Target, a bacterial DUF4825 domain-containing protein: MSVTSFIHVNKAENDDFDLGKFSREIEKKYPGTGIELSRTASFSYDICWENYSESYQFTLRMDRKRSTFAIEYFNSENRMRDYASLIVWLSLFFDQEQELILCDENNEDTLMLSANTSVEDIEEWLGKLGI

Starting design, an 86-residue minibinder: SDYFFIIKRIQYILDRFLERMERDGDNNKEVIDLVLEILEFLFDIKDRGEVTEDDKEEVKKKVLNLIDKISDKYSDVKRKLRKLVQ

The predicted pose of the binder on its target:
């Protein structure tokens, strides 16, 4: 059973997020990524990127205000390193002057993401929480 | 503020809960209406861009009321929501 990780900018809305650029970049980085838009008007997370390729399997959602990623599932041959690398990569799509928080769905811990946060730091965080 | 993070996590849980209820064929109108009311209230807070202490108290009241109405088969949803509003 997987545990969802969240990357959150500390604002109600992130007007600066470039969805078009992100959608092109994620398909380039993870070939075979599909995109689905929610047709349910009441859902707060309206977009989902999914990959079920041989190399990567993941489900990634984003809220309507473009201020939070939810990583529901992630798998690969080198899972922990690749998962941490995804988190670092996702963080680059938010302005570096904004405060970014990584946390788990069980409210067990948070990690402040900064330009100095390494893949190794995030691997350690994921391992600690059993994600 | 850090409270927007709590809002976004409540929204996530409620989105997934509604989807799960639909998949289960669970037509509990009272619960569905409470979820939609909470989602609308949370959206309005985010639209304003500011969270007051009255807002936090109202979110807590609404979520705890929802938890009281949710079937025990969704105990995981109850636990996650309770952690966020206490």
């Amino acid at each position: 059973m997987s545990v969802t990780s969240f990357i959150h900018v500390n604002k109600a809305e992130n007007d600066d997020f470039d969805l078009g650029k992100f959608s092109r970049e994620i398909e380039k980085k993870y070939p075979g990524t599909g995109i689905e838009l929610s047709r349910t008007a009441s859902f707060s997370y309206d977009i989902c990127w999914e990959n079920y390729s041989e190399s990567y399997q993941f489900t990634l959602r984003m809220d309507r205000k473009r201020s939070t990623f939810a990583i529901e599932y992630f798998n690969s041959e080198n899972r922990m390193r690749d998962y941490a690398s995804l988190i670092v990569w996702l963080s680059l799509f938010f302005d570096q002057e904004q405060e970014l928080i990584l946390c788990d769905e069980n409210n067990e811990d948070t990690l402040m993401l900064s330009a100095n946060t390494s893949v190794e730091d995030i691997e350690e965080w994921l391992g600690k929480l059993g994600i | 503020s850090d409270y927007f993070f709590i809002i976004k996590r409540i929204q996530y849980i409620l989105d997934r809960f509604l989807e799960r209820m639909e998949r289960d064929g669970d037509n509990n109108k009272e619960v569905i209406d409470l979820v939609l009311e909470i989602l609308e209230f949370l959206f309005d807070i985010k639209d304003r861009g500011e969270v007051t202490e009255d807002d936090k108290e109202e979110v807590k009241k609404k979520v705890l009321n929802l938890i009281d109405k949710i079937s025990d088969k969704y105990s995981d949803v109850k636990r996650k929501l309770r952690k966020l509003v206490q």

The site spans a strand surface of the target (F6, H8, T68, A70, E72, C103) and the loops around it. Binder helix 1 lies across these strands and reaches the target loop from S42 to Y45. Helix 2 meets target D63 and K65, and helix 4 meets the loop around target E105.

All structures and binding outcomes here are computed, and none has been checked by experiment. Each round makes one or more replacements in the template, the best design up to that point.

## Round 1: R16D and L18Q

R16D with L18Q may render the binder less potent than the template, by prediction. On helix 1, binder R16 forms a salt bridge with target E72, while D16 finds no stable partner. Binder Q18 keeps the leucine's contact with target F43 and adds a hydrogen bond to target S42. Neither replacement can be blamed alone, and both are dropped.

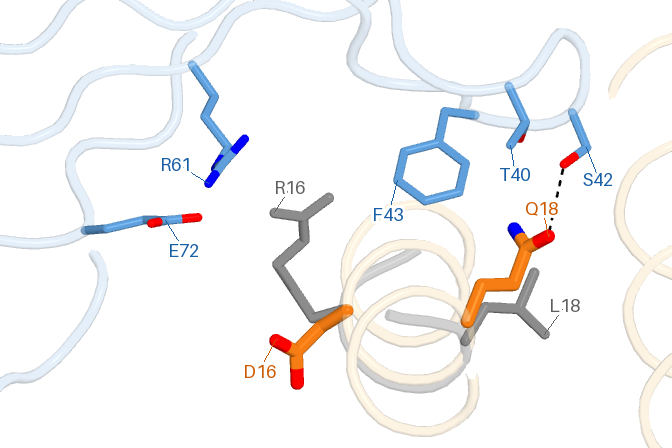
L18Q and R16D, with old side chains in gray, new ones in orange, and target T40, S42, F43, R61 and E72 in blue. Each close-up shows one of several predicted models, with close polar atoms joined by dashes; only those that persist from model to model count as bonds in the text.

## Round 2: Y12V

Relative to the template, Y12V is predicted to strongly disfavor complex formation. Binder Y12, midway along helix 1, lies against target F6, Y45 and A70 and hydrogen-bonds to target T4 and E72. With valine, the binder cannot be placed reliably, probably because so short a side chain neither fills this space nor offers a hydroxyl. Y12 stays.

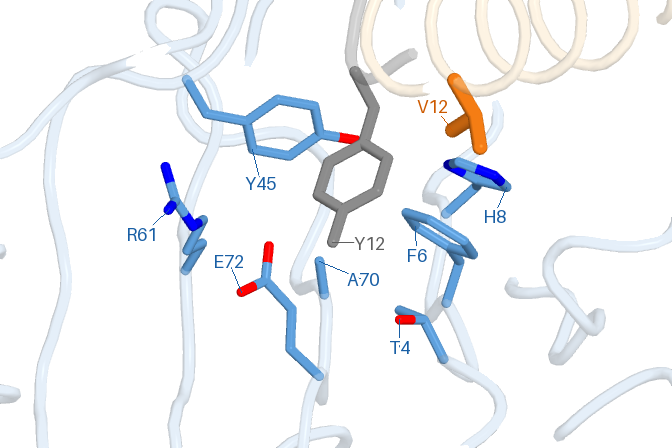
Y12V among target T4, F6, Y45, A70 and E72.

## Round 3: F5M and Y12R

The model says F5M with Y12R greatly weakens the interface. In the template, binder F5 rests on target H8 and C103, two helical turns from binder Y12. With both rings gone, there is no dependable bound structure from which to read contacts or divide the blame. The template is unchanged.

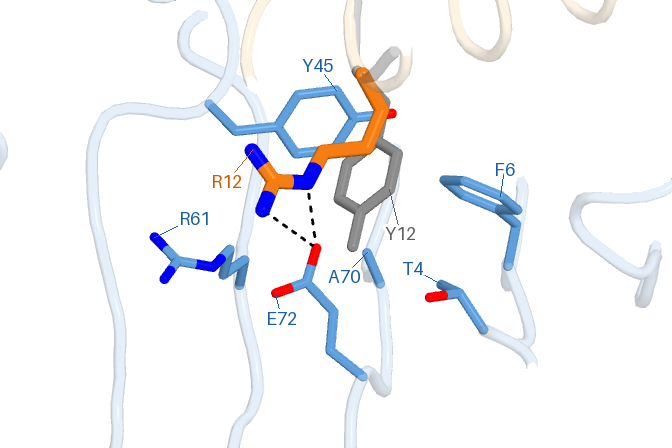
Y12R beside target T4, F6, Y45, R61, A70 and E72.

## Round 4: F4Y

In comparison to the template, the binder carrying F4Y shows a gain in predicted affinity. Near the start of helix 1, F4 touches target K11 and A12, whereas Y4 touches only A12. Binder K8 also shifts, leaving target H8 and the backbone of V9 and K11 for a salt bridge with target D63. The new hydroxyl has no evident partner, so the benefit may be indirect. F4Y enters the template.

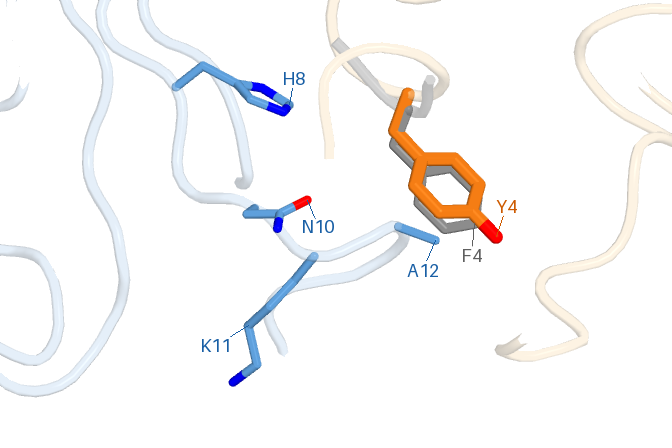
F4Y next to target H8, N10, K11 and A12.

## Round 5: K8A

K8A may render the binder more potent than the template, according to the model. Binder position 8 gives up its salt bridge with target D63 but keeps its backbone hydrogen bond to target Y45, and the methyl group settles against target T68. On helix 2, binder K46 and D47 regain salt bridges with target D63 and K65, respectively. A small residue plausibly seats helix 1 more comfortably while K46 takes care of the acid. K8A is carried forward.

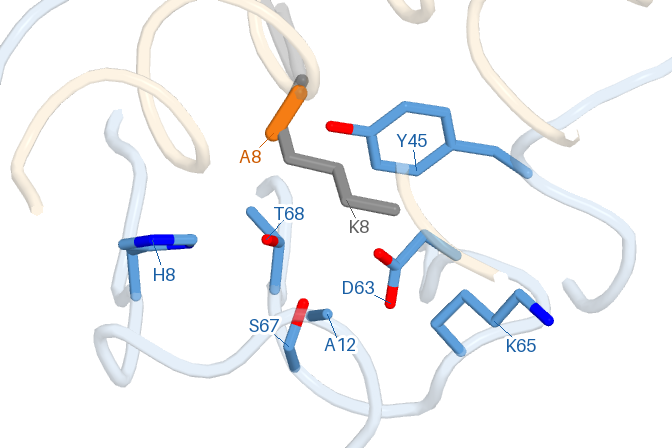
K8A with target H8, Y45, D63, K65 and T68.

## Round 6: Y12R

Relative to the template, Y12R seems to sharply disfavor formation of the modelled complex. Binder R12 forms a salt bridge with target E72 and still touches target Y45, but loses the tyrosine's contacts with target T4, F6 and A70. It also brings positive charge close to target R61. The ion pair apparently cannot make up for the ring, and Y12 is retained.

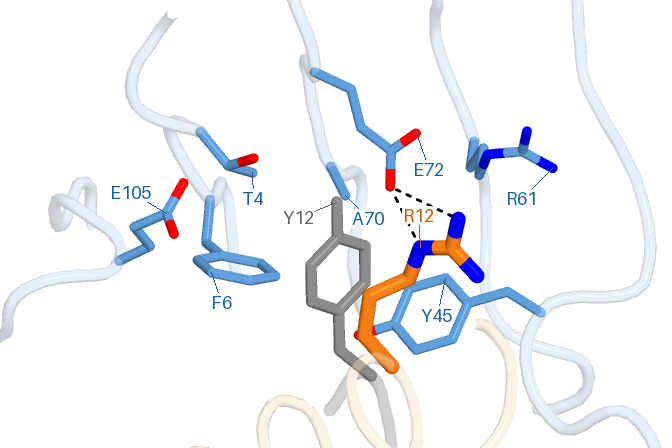
Y12R amid target F6, Y45, R61, A70 and E72.

## Round 7: G49S

The model says G49S weakens the interface by a wide margin. Binder G49, in a loop, only grazes target A12, and S49 makes no lasting contact. Elsewhere, binder R16 loses its salt bridge with target E72. The local contacts do not explain so large a loss, though the loop may need a backbone shape that glycine adopts more easily. G49 stays.

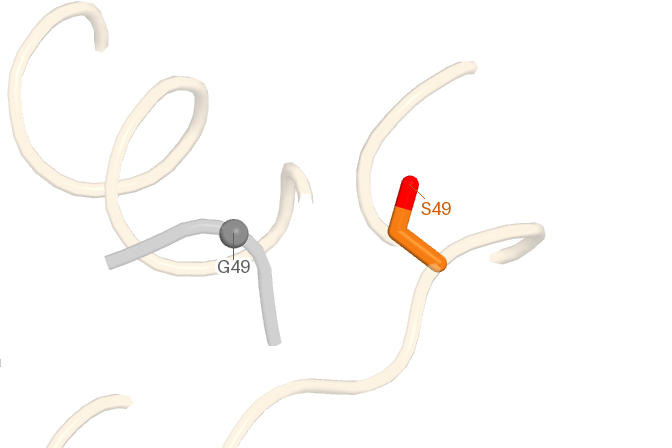
G49S, with the old binder laid onto the new pose and no target residue near enough to draw.

## Round 8: D2Y and Q11I

Compared with the template, the binder carrying D2Y and Q11I shows a large loss of computed affinity. Binder position 2 goes from skimming target N10 to skimming target N107, and I11 only brushes target S44 and Y45, where Q11 rests against S44. Binder R9 gains contact with target N107, but A8 leaves target T68, Y12 loses its hydrogen bond to target T4, and R16 its bridge to target E72. This suggests that the pair unsettles helix 1, and neither is kept.

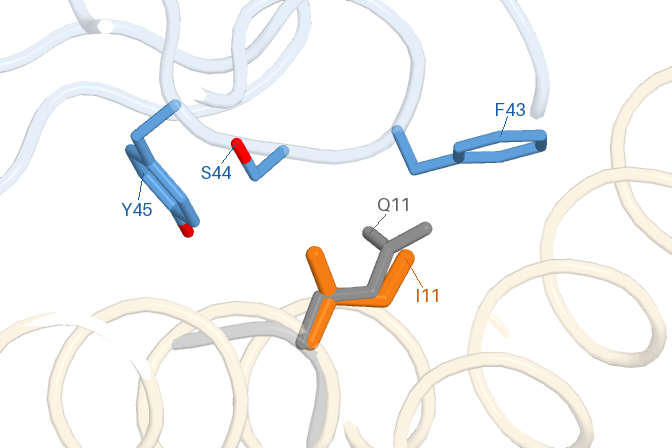
Q11I alongside target F43, S44 and Y45.

## Round 9: L39K

L39K is expected to leave the binder about as potent as the template. On helix 2, L39 hardly reaches target S42 and S44, while K39 hydrogen-bonds to the S42 backbone and to S44. Such bonds may do little more than replace those made with water. The template keeps L39.

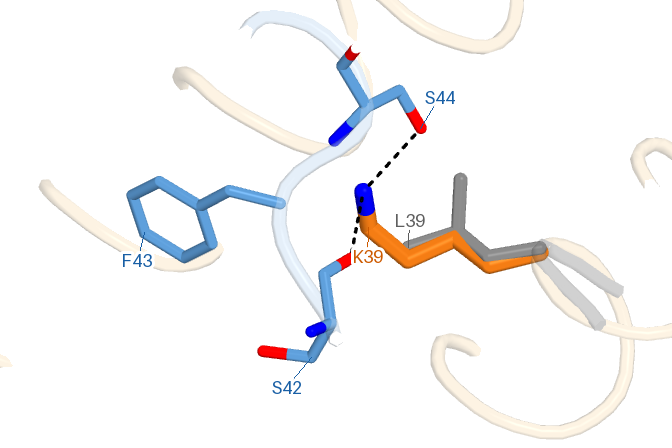
L39K near target S42, F43 and S44.

## Round 10: Y4F and R9I

Relative to the template, Y4F with R9I seems to favor complex formation in the prediction. Here either ring at binder position 4 lies on target K11 and A12. Binder I9 loses the arginine's hydrogen bond to the target E105 backbone, keeps target F6, and adds packing with target C103 and E105. Binder F5, K80 and L84 gain contacts with target T110, E105 and N107, respectively, while R16 loses its bridge to target E72. Closer nonpolar packing is a likely cause, although neither replacement is tested alone. Both join the template.

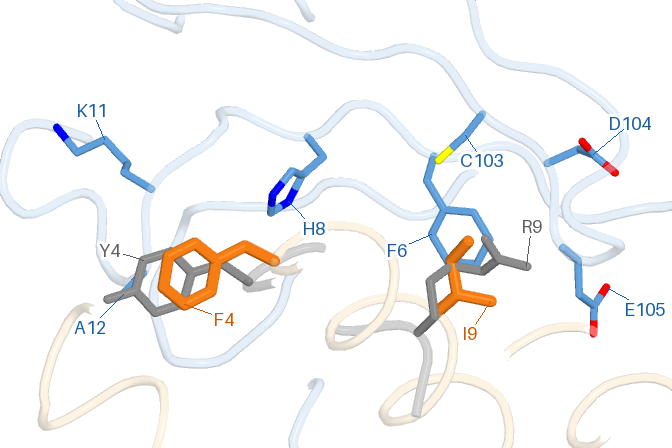
R9I and Y4F with target F6, K11, A12, C103 and E105.

## Round 11: I9V

The model says I9V leaves the interface about as strong as the template's. Binder V9 still meets target F6 but falls short of C103 and E105, and binder R79 picks up a hydrogen bond to target N106. A smaller branched side chain appears adequate here, but I9 remains.

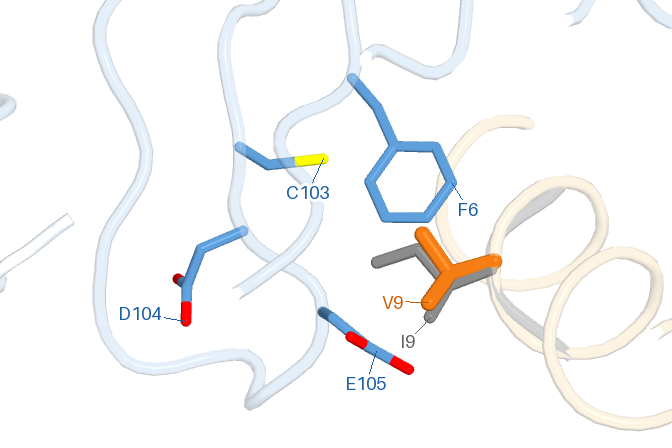
I9V facing target F6, C103, D104 and E105.

## Round 12: Y12I

Against the template, the binder carrying Y12I shows a loss of predicted affinity. Binder I12 holds on to target F6 and Y45 but loses target T4, A70 and E72. Binder R16 takes over polar contacts with target T4 and E72, which may soften the loss. An aliphatic side chain seems to do only part of the tyrosine's job, and Y12 stays.

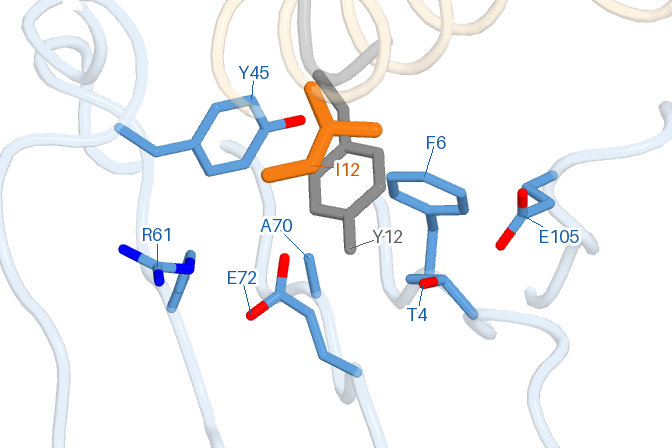
Y12I surrounded by target T4, F6, Y45, A70 and E72.

## Round 13: F43Y and K83R

F43Y with K83R may leave the binder's modelled potency level with the template's. On helix 2, binder Y43 touches target K65, where phenylalanine also reaches target R64. On helix 4, R83 preserves the lysine's salt bridge with target E108 and leans on target N106 instead of bonding to its backbone. Both replacements largely conserve the chemistry, and neither is adopted.

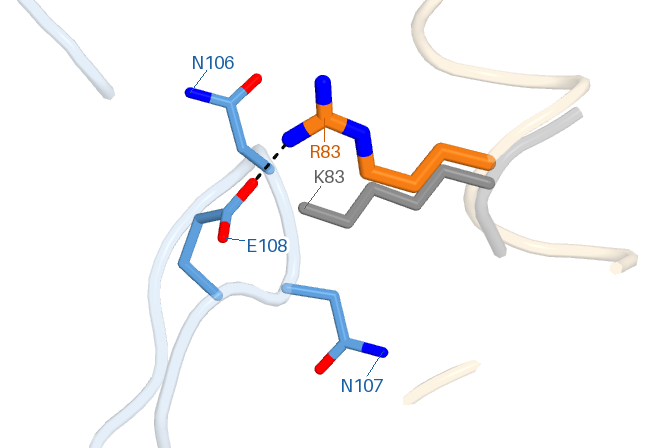
K83R by target N106, N107 and E108.

## Round 14: A8I and E19R

Relative to the template, A8I with E19R is predicted to leave complex formation essentially unaffected. Binder I8 keeps the alanine's contacts and extends to target F6 and H8. Binder E19 scarcely meets target F43 and R61, whereas R19 lies against both and pairs with target E72. Repulsion between R19 and target R61, or the lost backbone hydrogen bond from binder F5 to target H8, may offset these gains. The template stands.

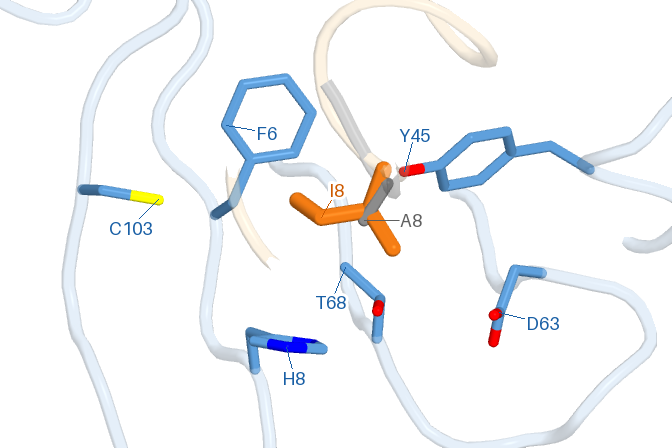
A8I among target F6, H8, Y45 and T68.

## Round 15: I9L and K46S

The model says I9L with K46S weakens the interface. Binder L9 keeps target F6 and C103 and trades target E105 for N107. On helix 2, S46 loses the lysine's salt bridge with target D63 and most of its contact with target A12 and K65. Binder D47 also comes near the like-charged target E13, and binder K83 parts from target E108. The lysine is the likelier loss, but the pair does not isolate it. Both replacements are discarded.

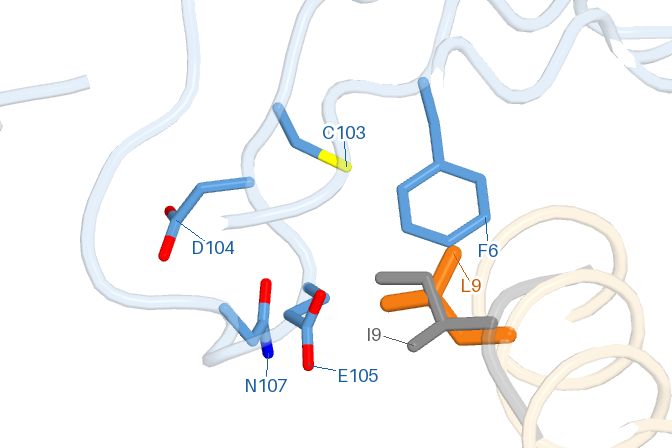
I9L against target F6, C103, E105 and N107.

## Round 16: I13A

In comparison to the template, the binder carrying I13A shows no clear change in predicted affinity. Binder I13 lies at the edge of contact with target E105, and A13 has no consistent partner. Helix 4 loses some contacts with target E105, N106 and N107, which suggests that these contribute little. I13 is kept.

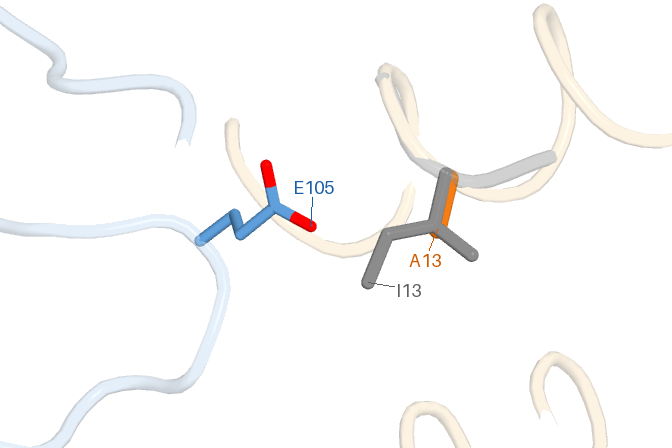
I13A near target E105.

## Round 17: D15V

D15V may render the binder less potent than the template, as modelled. Binder D15, on helix 1, nestles against target F43 and S44 and hydrogen-bonds to the backbone of target S44 and Y45. Valine cannot make these bonds and only grazes the loop. New salt bridges from binder R16 to target E72 and from binder E19 to target R61 apparently do not compensate. D15 stays.

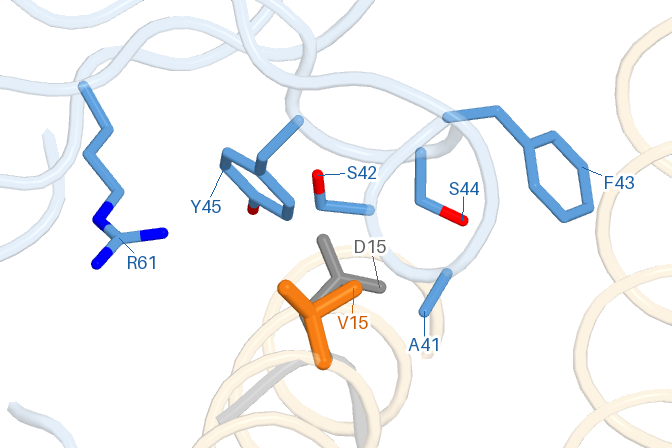
D15V with target A41, F43, S44, Y45 and R61.

## Round 18: D15S

Relative to the template, D15S seems to disfavor formation of the computed complex. Binder S15 is polar, yet makes only glancing contact with target S42, F43 and S44 and lacks the aspartate's bonds to the loop backbone. Binder R16 again pairs with target E72, while binder F5 leaves target C103. Serine is probably too short to stand in for the carboxylate, and the template is unchanged.

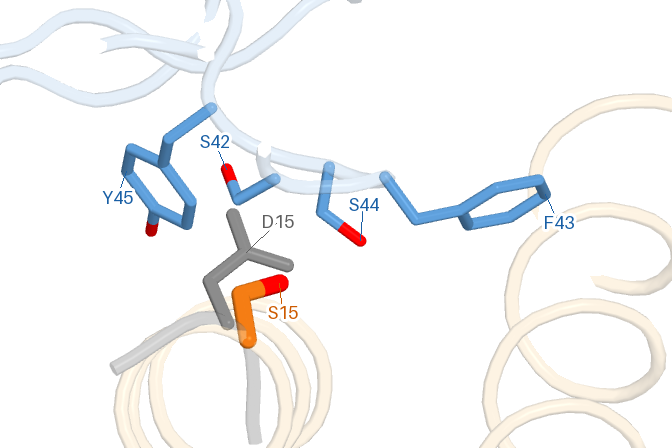
D15S beside target S42, F43, S44 and Y45.

## The best design and what the target wants

The best design comes from round 10 and is predicted to bind far better than the start. It carries K8A and R9I, with position 4 back at phenylalanine.

Final sequence: SDYFFIIAIIQYILDRFLERMERDGDNNKEVIDLVLEILEFLFDIKDRGEVTEDDKEEVKKKVLNLIDKISDKYSDVKRKLRKLVQ

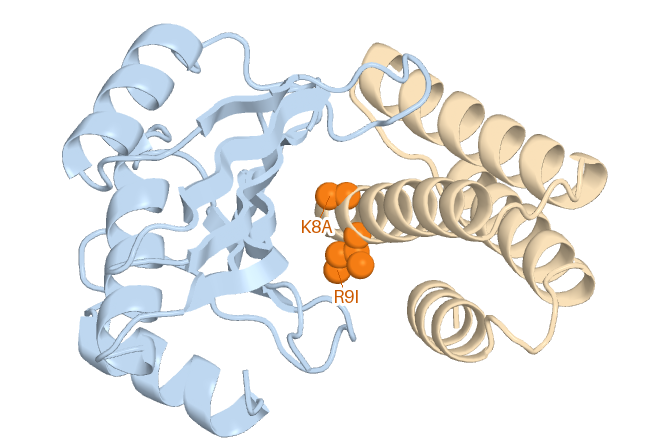
The whole final complex, with the target in pale blue, the binder in pale orange, and side chains that differ from the start as orange spheres.

The predictions favor an interface carried by binder helix 1. Position 12 calls for tyrosine, which covers target F6, Y45 and A70 and hydrogen-bonds to target T4 and E72. Position 15 calls for aspartate, to engage the backbone of target S44 and Y45.

At binder positions 8 and 9, the best-ranked designs have nonpolar side chains in place of long basic ones: alanine at 8, with isoleucine tolerated alongside E19R, and isoleucine or valine at 9, over target F6. They also keep aromatic rings at binder positions 4 and 5, Q11 against target S44, and K46 paired with target D63, although F5, Q11 and K46 are only ever replaced together with another residue.

The predictions argue against aliphatic or basic residues at binder position 12, valine or serine at 15, and serine in place of the loop glycine at 49. Extra polar contacts at the rim, such as those of binder K39, bring no expected gain, and a new salt bridge is a poor trade for the contacts of Y12 or D15.